The target is a polyhydroxyalkanoic acid system protein from Anaeromyxobacter. Its binding site combines a largely hydrophobic loop with neighbouring strands, the N-terminus and part of a helix. The binder is an antibody Fv.

Target sequence: MPQITRKYPGKSAGEIYTKVDEVMERIAQKLSLDYQKDGGSKTGKVSKMGVSGAYSVRDEEVVVDLKFPMLIPGSMRQKVQEDIEKKLDGLFP

Starting design: VH: EVQLVQSGAEVKKPGESLKISCKGSGYTFSKYAIGWVRQMPGKGLEWMGYINPPYSSIRYSEKFKVQVTISADKSISTAYLQWSSLKASDTAMYYCARFLIGPSNSVFFDVWGQGTLVTVSS VL: DIVMTQTPLSLSVTPGQPASISCRSSQSYSTPPFPDYAHWYLQKPGQSPQLLIYETSNRFSGVPDRFSGSGSGTDFTLKISRVEAEDVGVYYCMQTDEETLTFGQGTKVEIK

Folding the sequences together gives this model.
């Protein structure tokens, strides 16, 4: 199962979580996703169309785990991963 | 009503070719994957592979990927399983089944065909 | 390879009595934080398999409420609260990961 890690030097877990949550709330509302979060543990999870994602945040770092059902082809899996990476790369201007 | 109707029983000799069919009705065929499952006489169920029209993709389990060919004709809502050269060990019941993605994003079979008995003997 | 083991392989039950079938995998099909799910099928004598329970605990349409499923991780259970004559057949659990689909070896349920 794919895992994406991004580092944000100098950013606290709180700062990272706030930005990740803002992005996820906006996406979930726009796309009507099932988005569940926990501010205490700084984690969240979302699913749509057979793809499941979960994130966890700590100081200077976010980790995103993805689960694809067997029916999702490799090209689509790669596209989803690339889209997530772009969002994380743009998290802090 | 969603149905999968398979072609009739076959009696073949070793070395012959065979193509069996699975016709879907009561739903949009091209929106769902169809899996093939083998059951040898007196044995359990074995997944062979699937065809997934939404992505134009075909997957085989490692055990079967050089033994059979899976295909479909979307214009007649039909999936196929075929052998170029049958062996006696291919004697089995063969099922097609439709994949569904559940609310928790797992996959399972919701509708099964009636099965096609293939007998290969000298 | 992940092996799925059902116990018992055969079960003889007096009508009206409960039955319980276990399905265990040698390792998880999923990785945290994602849960594992199992699905259950019944193959009645002379028939094709039919879905009973999907995603561990959900009864498929038309399945009587005497059937229930539970479990997590590597351990899953199908229960029949009171076995009826129409429940005879072979029960299979099933799981998938991203690449493979695996059935348990089956549990034959008979009435005695």

All structures and binding changes described here are computational predictions, not observations. Numbering runs sequentially along each chain rather than following an antibody scheme. Binder residues are marked VH or VL, and unmarked residues belong to the target. Each variant is made from, and compared with, the working design, meaning the best one so far.

Q: VH Ala33, in CDR-H1, rests against Leu71 of the target's hydrophobic loop. What does VH A33M do?

A: The variant is a far poorer predicted binder, and no reliable bound structure emerges. A likely reason is that the space beside Leu71 accepts a methyl group but not a long side chain. The alanine stays.

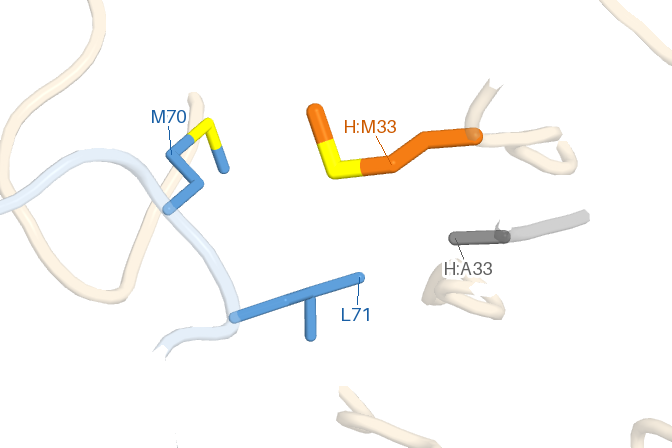
VH A33M beside Met70 and Leu71, with the old side chain gray, the new one orange and target residues blue. Each close-up shows one of several predicted models, with close polar atoms joined by dashes; the text counts only contacts that most of the models share.

Q: VH Tyr50 touches Met70 and Leu71 and hydrogen-bonds to the Met70 backbone. VH Tyr55 lies against Ile72 and Pro73, VH Asn105 hydrogen-bonds to Gly50, Val51 and Ser52, and VL Leu101 touches Met70. How does VH Y50R+Y55W+N105V with VL L101I fare?

A: Predicted binding is much weaker, and the swaps are dropped. The complex is too uncertain to read contacts from. A charge beside the hydrophobic loop or the loss of the asparagine's polar group could be responsible, but no swap can be singled out.

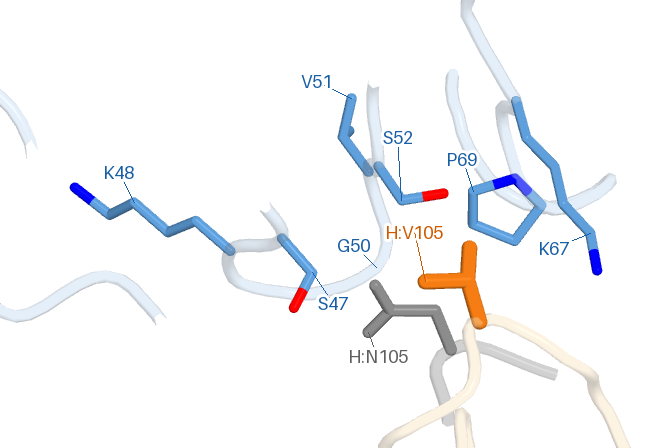
VH N105V with nearby target residues, including Ser47, Gly50, Val51 and Ser52.

Q: VH Tyr55 covers Ile72 and Pro73, VH Phe99 meets Met70 and Leu71, VH Ile101 touches Leu71, and VL Glu99 forms a salt bridge with Arg77. What follows from VH Y55F+F99Y+I101V with VL E99M?

A: This variant is predicted to bind more weakly and is set aside. Both new rings keep the old contacts, and VH Phe55 adds Met76. However, VH Val101 only grazes Gly50 and Leu71, VL Met99 cannot form the salt bridge, and VL Glu98 loses touch with Met1. These losses may outweigh the gain.

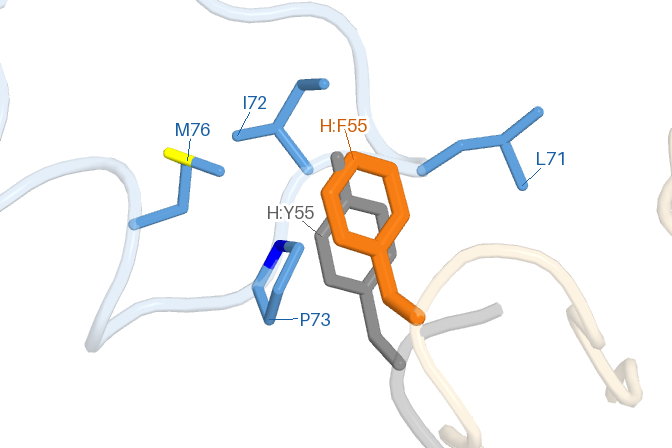
VH Y55F with Leu71, Ile72, Pro73 and Met76.

Q: What about VH F99Y alone, adding a hydroxyl to the CDR-H3 ring that meets Met70 and Leu71?

A: Predicted binding is about the same. Tyrosine keeps both contacts, although VL Thr96 slips off Met70. The ring seems to be what counts, which suggests the previous setback involves the other swaps. The working design retains phenylalanine.

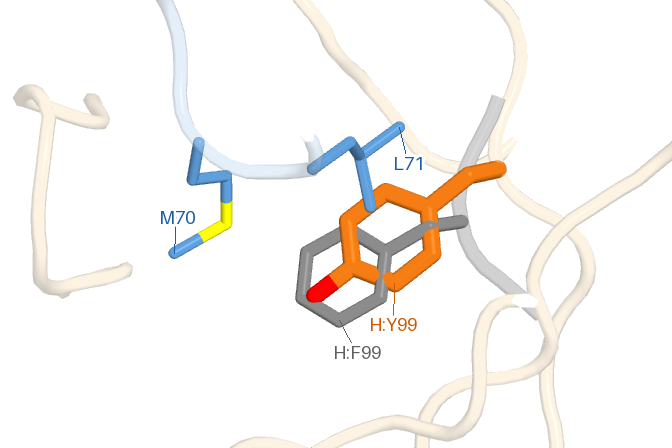
VH F99Y with Met70 and Leu71.

Q: VL Phe34, in CDR-L1, lies across two target strands, from Ser52 to Ala54 and from Asp65 to Lys67. What is the effect of VL F34N?

A: The variant is expected to be a much weaker binder, and it cannot be placed on the target with confidence. A small polar amide probably cannot cover the surface that a broad, flat ring does. The swap is discarded.

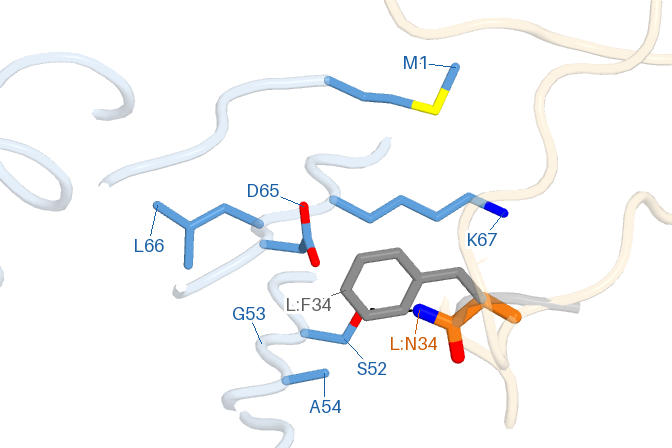
VL F34N with Met1, Ser52 to Ala54, and Asp65 to Lys67.

Q: VL Glu98, in CDR-L3, touches Met1 and Phe68 and hydrogen-bonds to the Phe68 backbone. It also holds Arg77 through a salt bridge and a bond from its own backbone. How does the shorter acid of VL E98D compare?

A: There is little change in predicted binding, so glutamate remains. Aspartate keeps both links to Arg77 but gives up Met1 and Phe68, while VH Ile101 loses Leu71. The extra reach of glutamate appears dispensable.

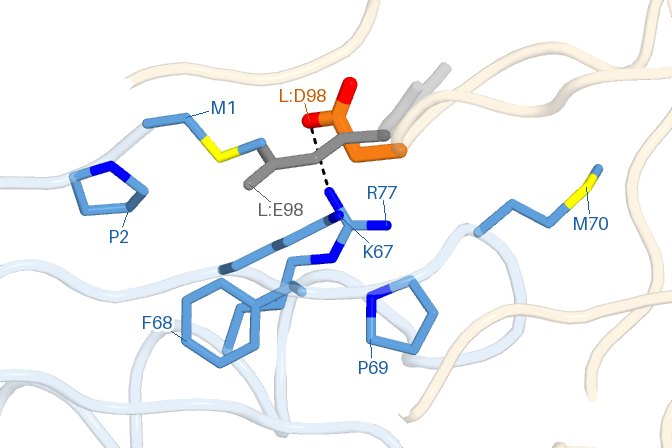
VL E98D with target residues including Met1, Phe68 and Arg77.

Q: VH Tyr50, in CDR-H2, presses on Met70 and Leu71 and hydrogen-bonds to the Met70 backbone. What happens with VH Y50M?

A: It is a better predicted binder and becomes the working design. Methionine touches Leu71 without the hydrogen bond, and contacts shift around it: VH Ser57 gains Pro73, VH Arg59 gains Met70, and VH Ile101 gains Met49. Meanwhile VH Ala33 leaves Leu71, VL Pro35 loses its backbone bond to Lys67, and VL Glu98 loses its salt bridge. A slimmer, flexible hydrophobic side chain may let the target loop settle more comfortably against VH.

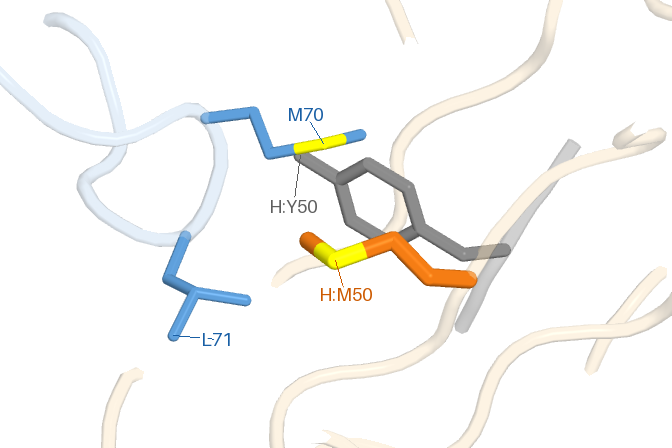
VH Y50M with Met70 and Leu71.

Q: VL Thr31, in CDR-L1, contacts only Met1. What does VL T31R bring?

A: The variant is predicted to bind more tightly, and the swap is carried forward. Arginine still touches Met1, hydrogen-bonds to the backbones of Met1 and Pro2, and forms a salt bridge with Asp65. VL Glu98 also gains a bond to the Met1 backbone. Arginine's length and positive charge probably suit a spot where backbone oxygens and an acid are both within reach.

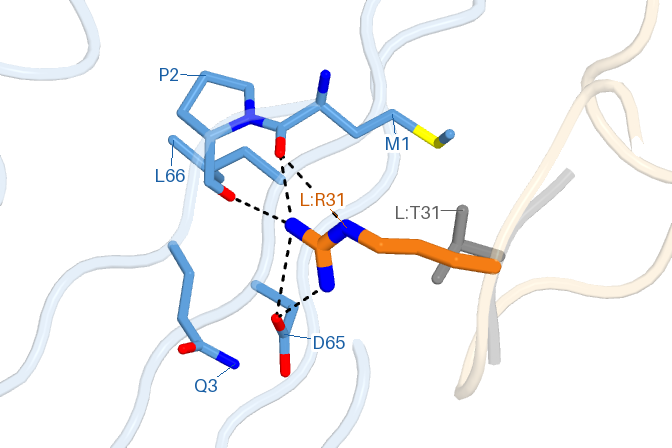
VL T31R with Met1, Pro2, Gln3, Asp65 and Leu66.

Q: VL Pro35, further along CDR-L1, now only brushes Lys67. Does VL P35N make a difference?

A: Predicted binding is essentially level, and the swap is not adopted. The backbone bond to Lys67 returns and VL Phe34 gains Met1, but VH Arg59 comes away from Met70 and VL Pro33 from Asp65. The gains and losses may cancel.

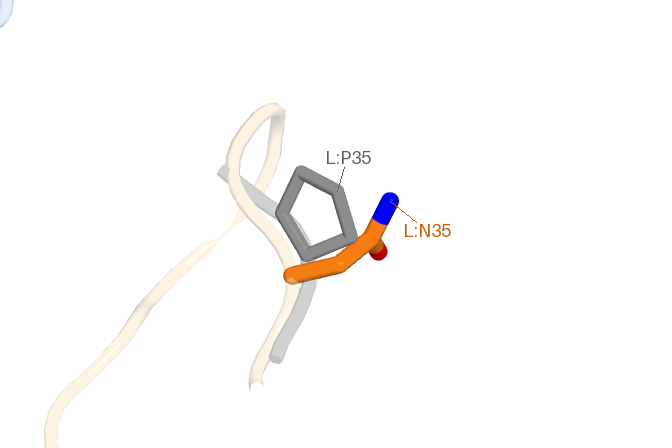
VL P35N, with no target residue near enough to be drawn.

Q: VL Leu101, in CDR-L3, is one of several side chains around Met70. How does VL L101Y turn out?

A: Predicted binding is far weaker, so leucine stays. Tyrosine still touches Met70, while VL Thr96 loses that contact and VL Glu98 gains Lys67. These modest shifts do not explain so large a drop, though the bulkier ring may crowd the pocket.

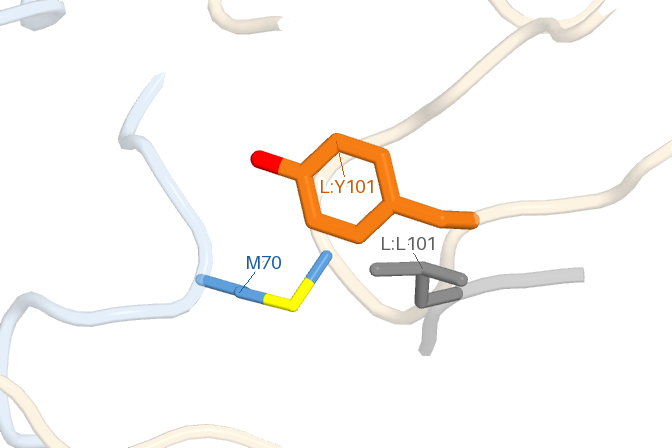
VL L101Y with Met70.

Q: VH Asn105, in CDR-H3, lies against Ser47 and Gly50 and hydrogen-bonds to Ser52 and the backbones of Gly50 and Val51. What comes of VH N105H?

A: The variant is a comparable predicted binder, and asparagine is retained. Histidine keeps the Gly50 bond, trades those to Val51 and Ser52 for one to Ser47, and touches Lys48. Elsewhere, VH Arg59 loses Met70 and VH Ile101 loses Gly50. This polar patch seems to accept more than one hydrogen-bonding arrangement.

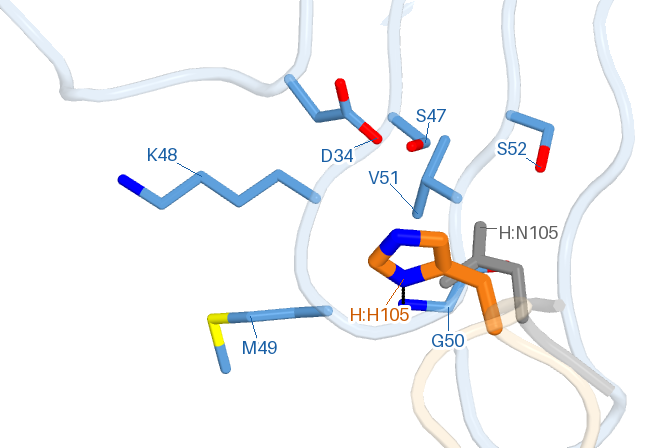
VH N105H with Asp34 and the stretch from Ser47 to Ser52.

Q: VL Glu98 now touches Met1 and Phe68, hydrogen-bonds to both their backbones, and bonds to Arg77 through its own backbone. What does VL E98I do?

A: It is predicted to bind much more weakly and is dropped. Isoleucine keeps only the backbone bond to Arg77, while VH Ser57 loses Pro73 and VL Phe34 gains Met1. Since aspartate also gives up Met1 and Phe68 with no clear penalty, the likelier problem is replacing an acid with a hydrophobic group near the positive Arg77.

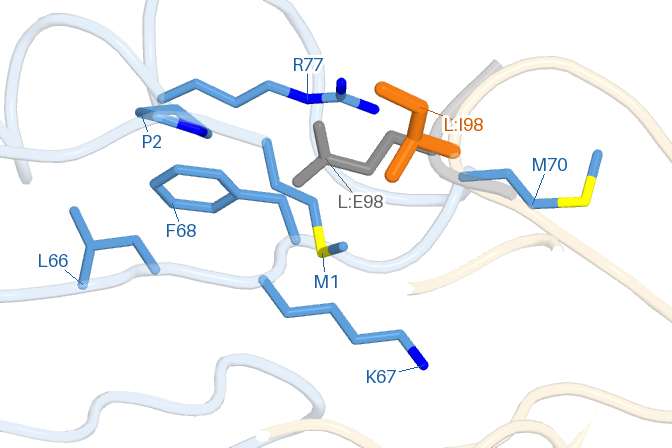
VL E98I with target residues including Met1, Phe68 and Arg77.

Q: VH Phe99 meets Met70 and Leu71, VH Asn105 bonds to the stretch from Gly50 to Ser52, VL Phe34 spans the strands, and VL Glu98 links Met1, Phe68 and Arg77. How does VH F99Y+N105S with VL F34M+E98I compare?

A: This is a far poorer predicted binder, with no dependable model of the complex, and none of it is kept. VL E98I is harmful alone and could account for the result. Losing the VL Phe34 ring may add to the damage.

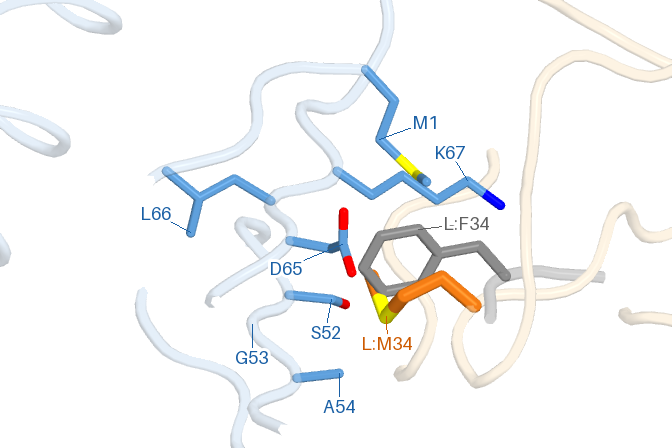
VL F34M with Met1, Ser52 to Ala54, and Asp65 to Lys67.

Q: VH Leu100 and VH Phe109, both in CDR-H3, make no consistent contact with the target. VL Pro35 brushes Lys67, and VL Glu98 engages Met1, Phe68 and Arg77. What results from VH L100A+F109L with VL P35N+E98D?

A: The variant is expected to be a stronger binder, and all four swaps enter the working design. VL Asn35 bonds to Lys67 through its backbone, and VL Asp98 restores the Arg77 salt bridge while releasing Met1 and Phe68. VL Tyr29 gains Met1 and Lys67, and VL Pro33 trades Asp65 for Lys45. VL Arg31 loses its bond to Pro2, and VL Phe34 loses Leu66. Each VL swap is roughly neutral when tried alone, so the benefit may come from pairing them or from the smaller VH side chains reshaping CDR-H3. The contacts cannot settle which.

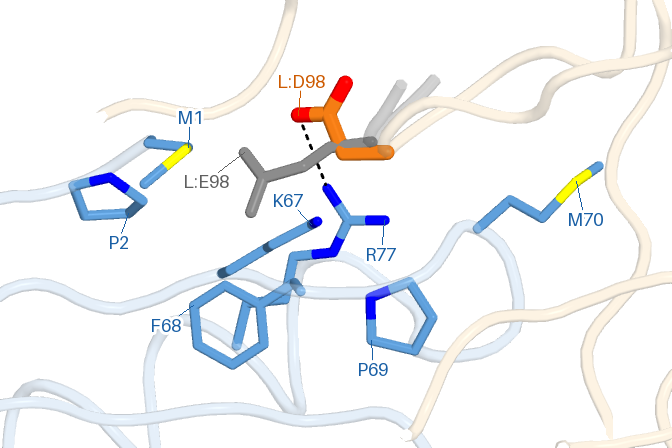
VL E98D with target residues including Met1, Lys67, Phe68 and Arg77.

Q: VH Arg59 touches Met70 and hydrogen-bonds to the backbones of Met70 and Ile72, but sits near the like-charged Arg77. VL Tyr29 contacts Met1 and Lys67, VL Asp97 grazes Pro69 and Met70, and VL Glu99 grazes Met70 and Arg77. What about VH R59Y with VL Y29F+D97G+E99V?

A: Predicted binding is much weaker, and the working design stands. VH Tyr59 only skims the loop, VL Phe29 has no lasting contact, and VL Gly97 and VL Val99 scarcely reach Met70. VH Tyr55 also loses Ile72, Pro73 and Met76, though VH Asn52 gains packing with Leu71 and VL Phe34 regains Leu66. The lost bonds and packing plausibly cost more than removing the repulsion saves, but the blame cannot be divided.

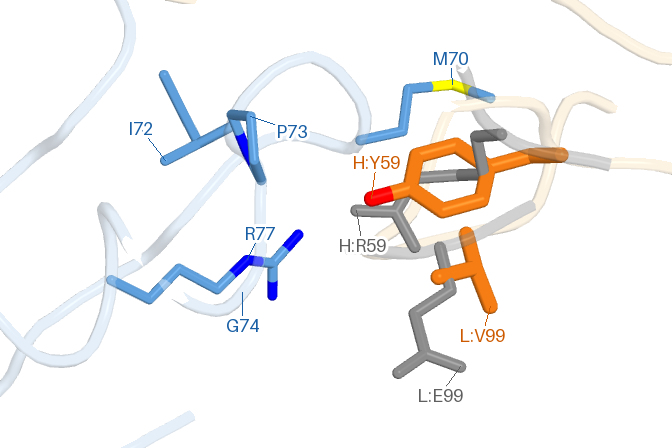
VH R59Y and VL E99V with Met70, Ile72, Pro73, Gly74 and Arg77.

Q: VH Tyr55 covers Ile72, Pro73 and Met76, and VH Phe99 meets Met70 and Leu71. VL Pro33 rests on Lys45 and Ala54, while VL Asp97 lightly touches Pro69 and Met70. How does VH Y55F+F99V with VL P33L+D97L fare?

A: It is expected to be a far weaker binder and is rejected. No trustworthy bound arrangement is found. Removing the ring beside Met70 and Leu71, or a proline that may shape CDR-L1, is a plausible cause, but neither is tested alone.

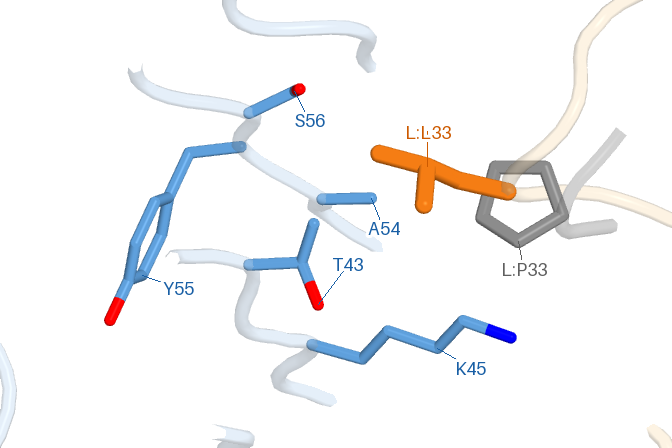
VL P33L with Thr43, Lys45, Ala54, Tyr55 and Ser56 of the target.

The best design overall carries VH Y50M+L100A+F109L and VL T31R+P35N+E98D. It is a far better predicted binder than the starting design, and its interface is modelled with confidence.

Final design: VH: EVQLVQSGAEVKKPGESLKISCKGSGYTFSKYAIGWVRQMPGKGLEWMGMINPPYSSIRYSEKFKVQVTISADKSISTAYLQWSSLKASDTAMYYCARFAIGPSNSVFLDVWGQGTLVTVSS VL: DIVMTQTPLSLSVTPGQPASISCRSSQSYSRPPFNDYAHWYLQKPGQSPQLLIYETSNRFSGVPDRFSGSGSGTDFTLKISRVEAEDVGVYYCMQTDDETLTFGQGTKVEIK

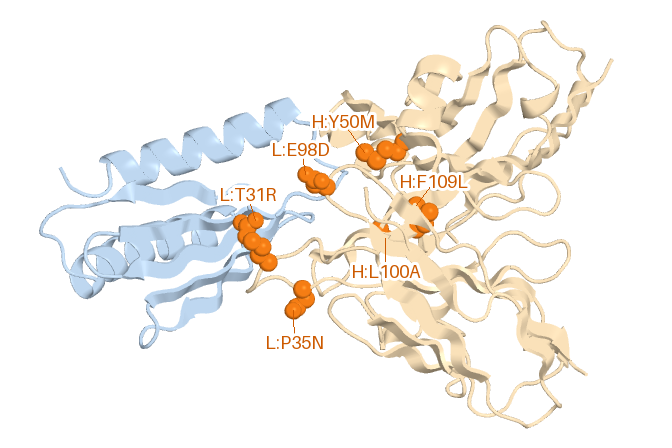
The final complex, with the target pale blue, the binder pale orange and side chains that differ from the start as orange spheres.

The predictions favor a closely fitted hydrophobic cradle for Met70 and Leu71, built from VH Trp47, VH Met50, VH Phe99, VH Ile101, VH Val107 and VL Leu101. Methionine does better than tyrosine at VH 50, while either phenylalanine or tyrosine serves at VH 99. At the rim, VH Asn52 and VH Arg59 hydrogen-bond to the loop's backbone, and VH Tyr55 covers Ile72, Pro73 and Met76.

Beyond that loop, they favor an aromatic ring at VL 34 across the strands, arginine at VL 31 to reach Asp65 and the N-terminus, an acid at VL 98 near Arg77, and a hydrogen-bonding side chain such as asparagine or histidine at VH 105. They argue against added bulk at VH 33 or VL 101, a small polar residue at VL 34, and a hydrophobic one at VL 98.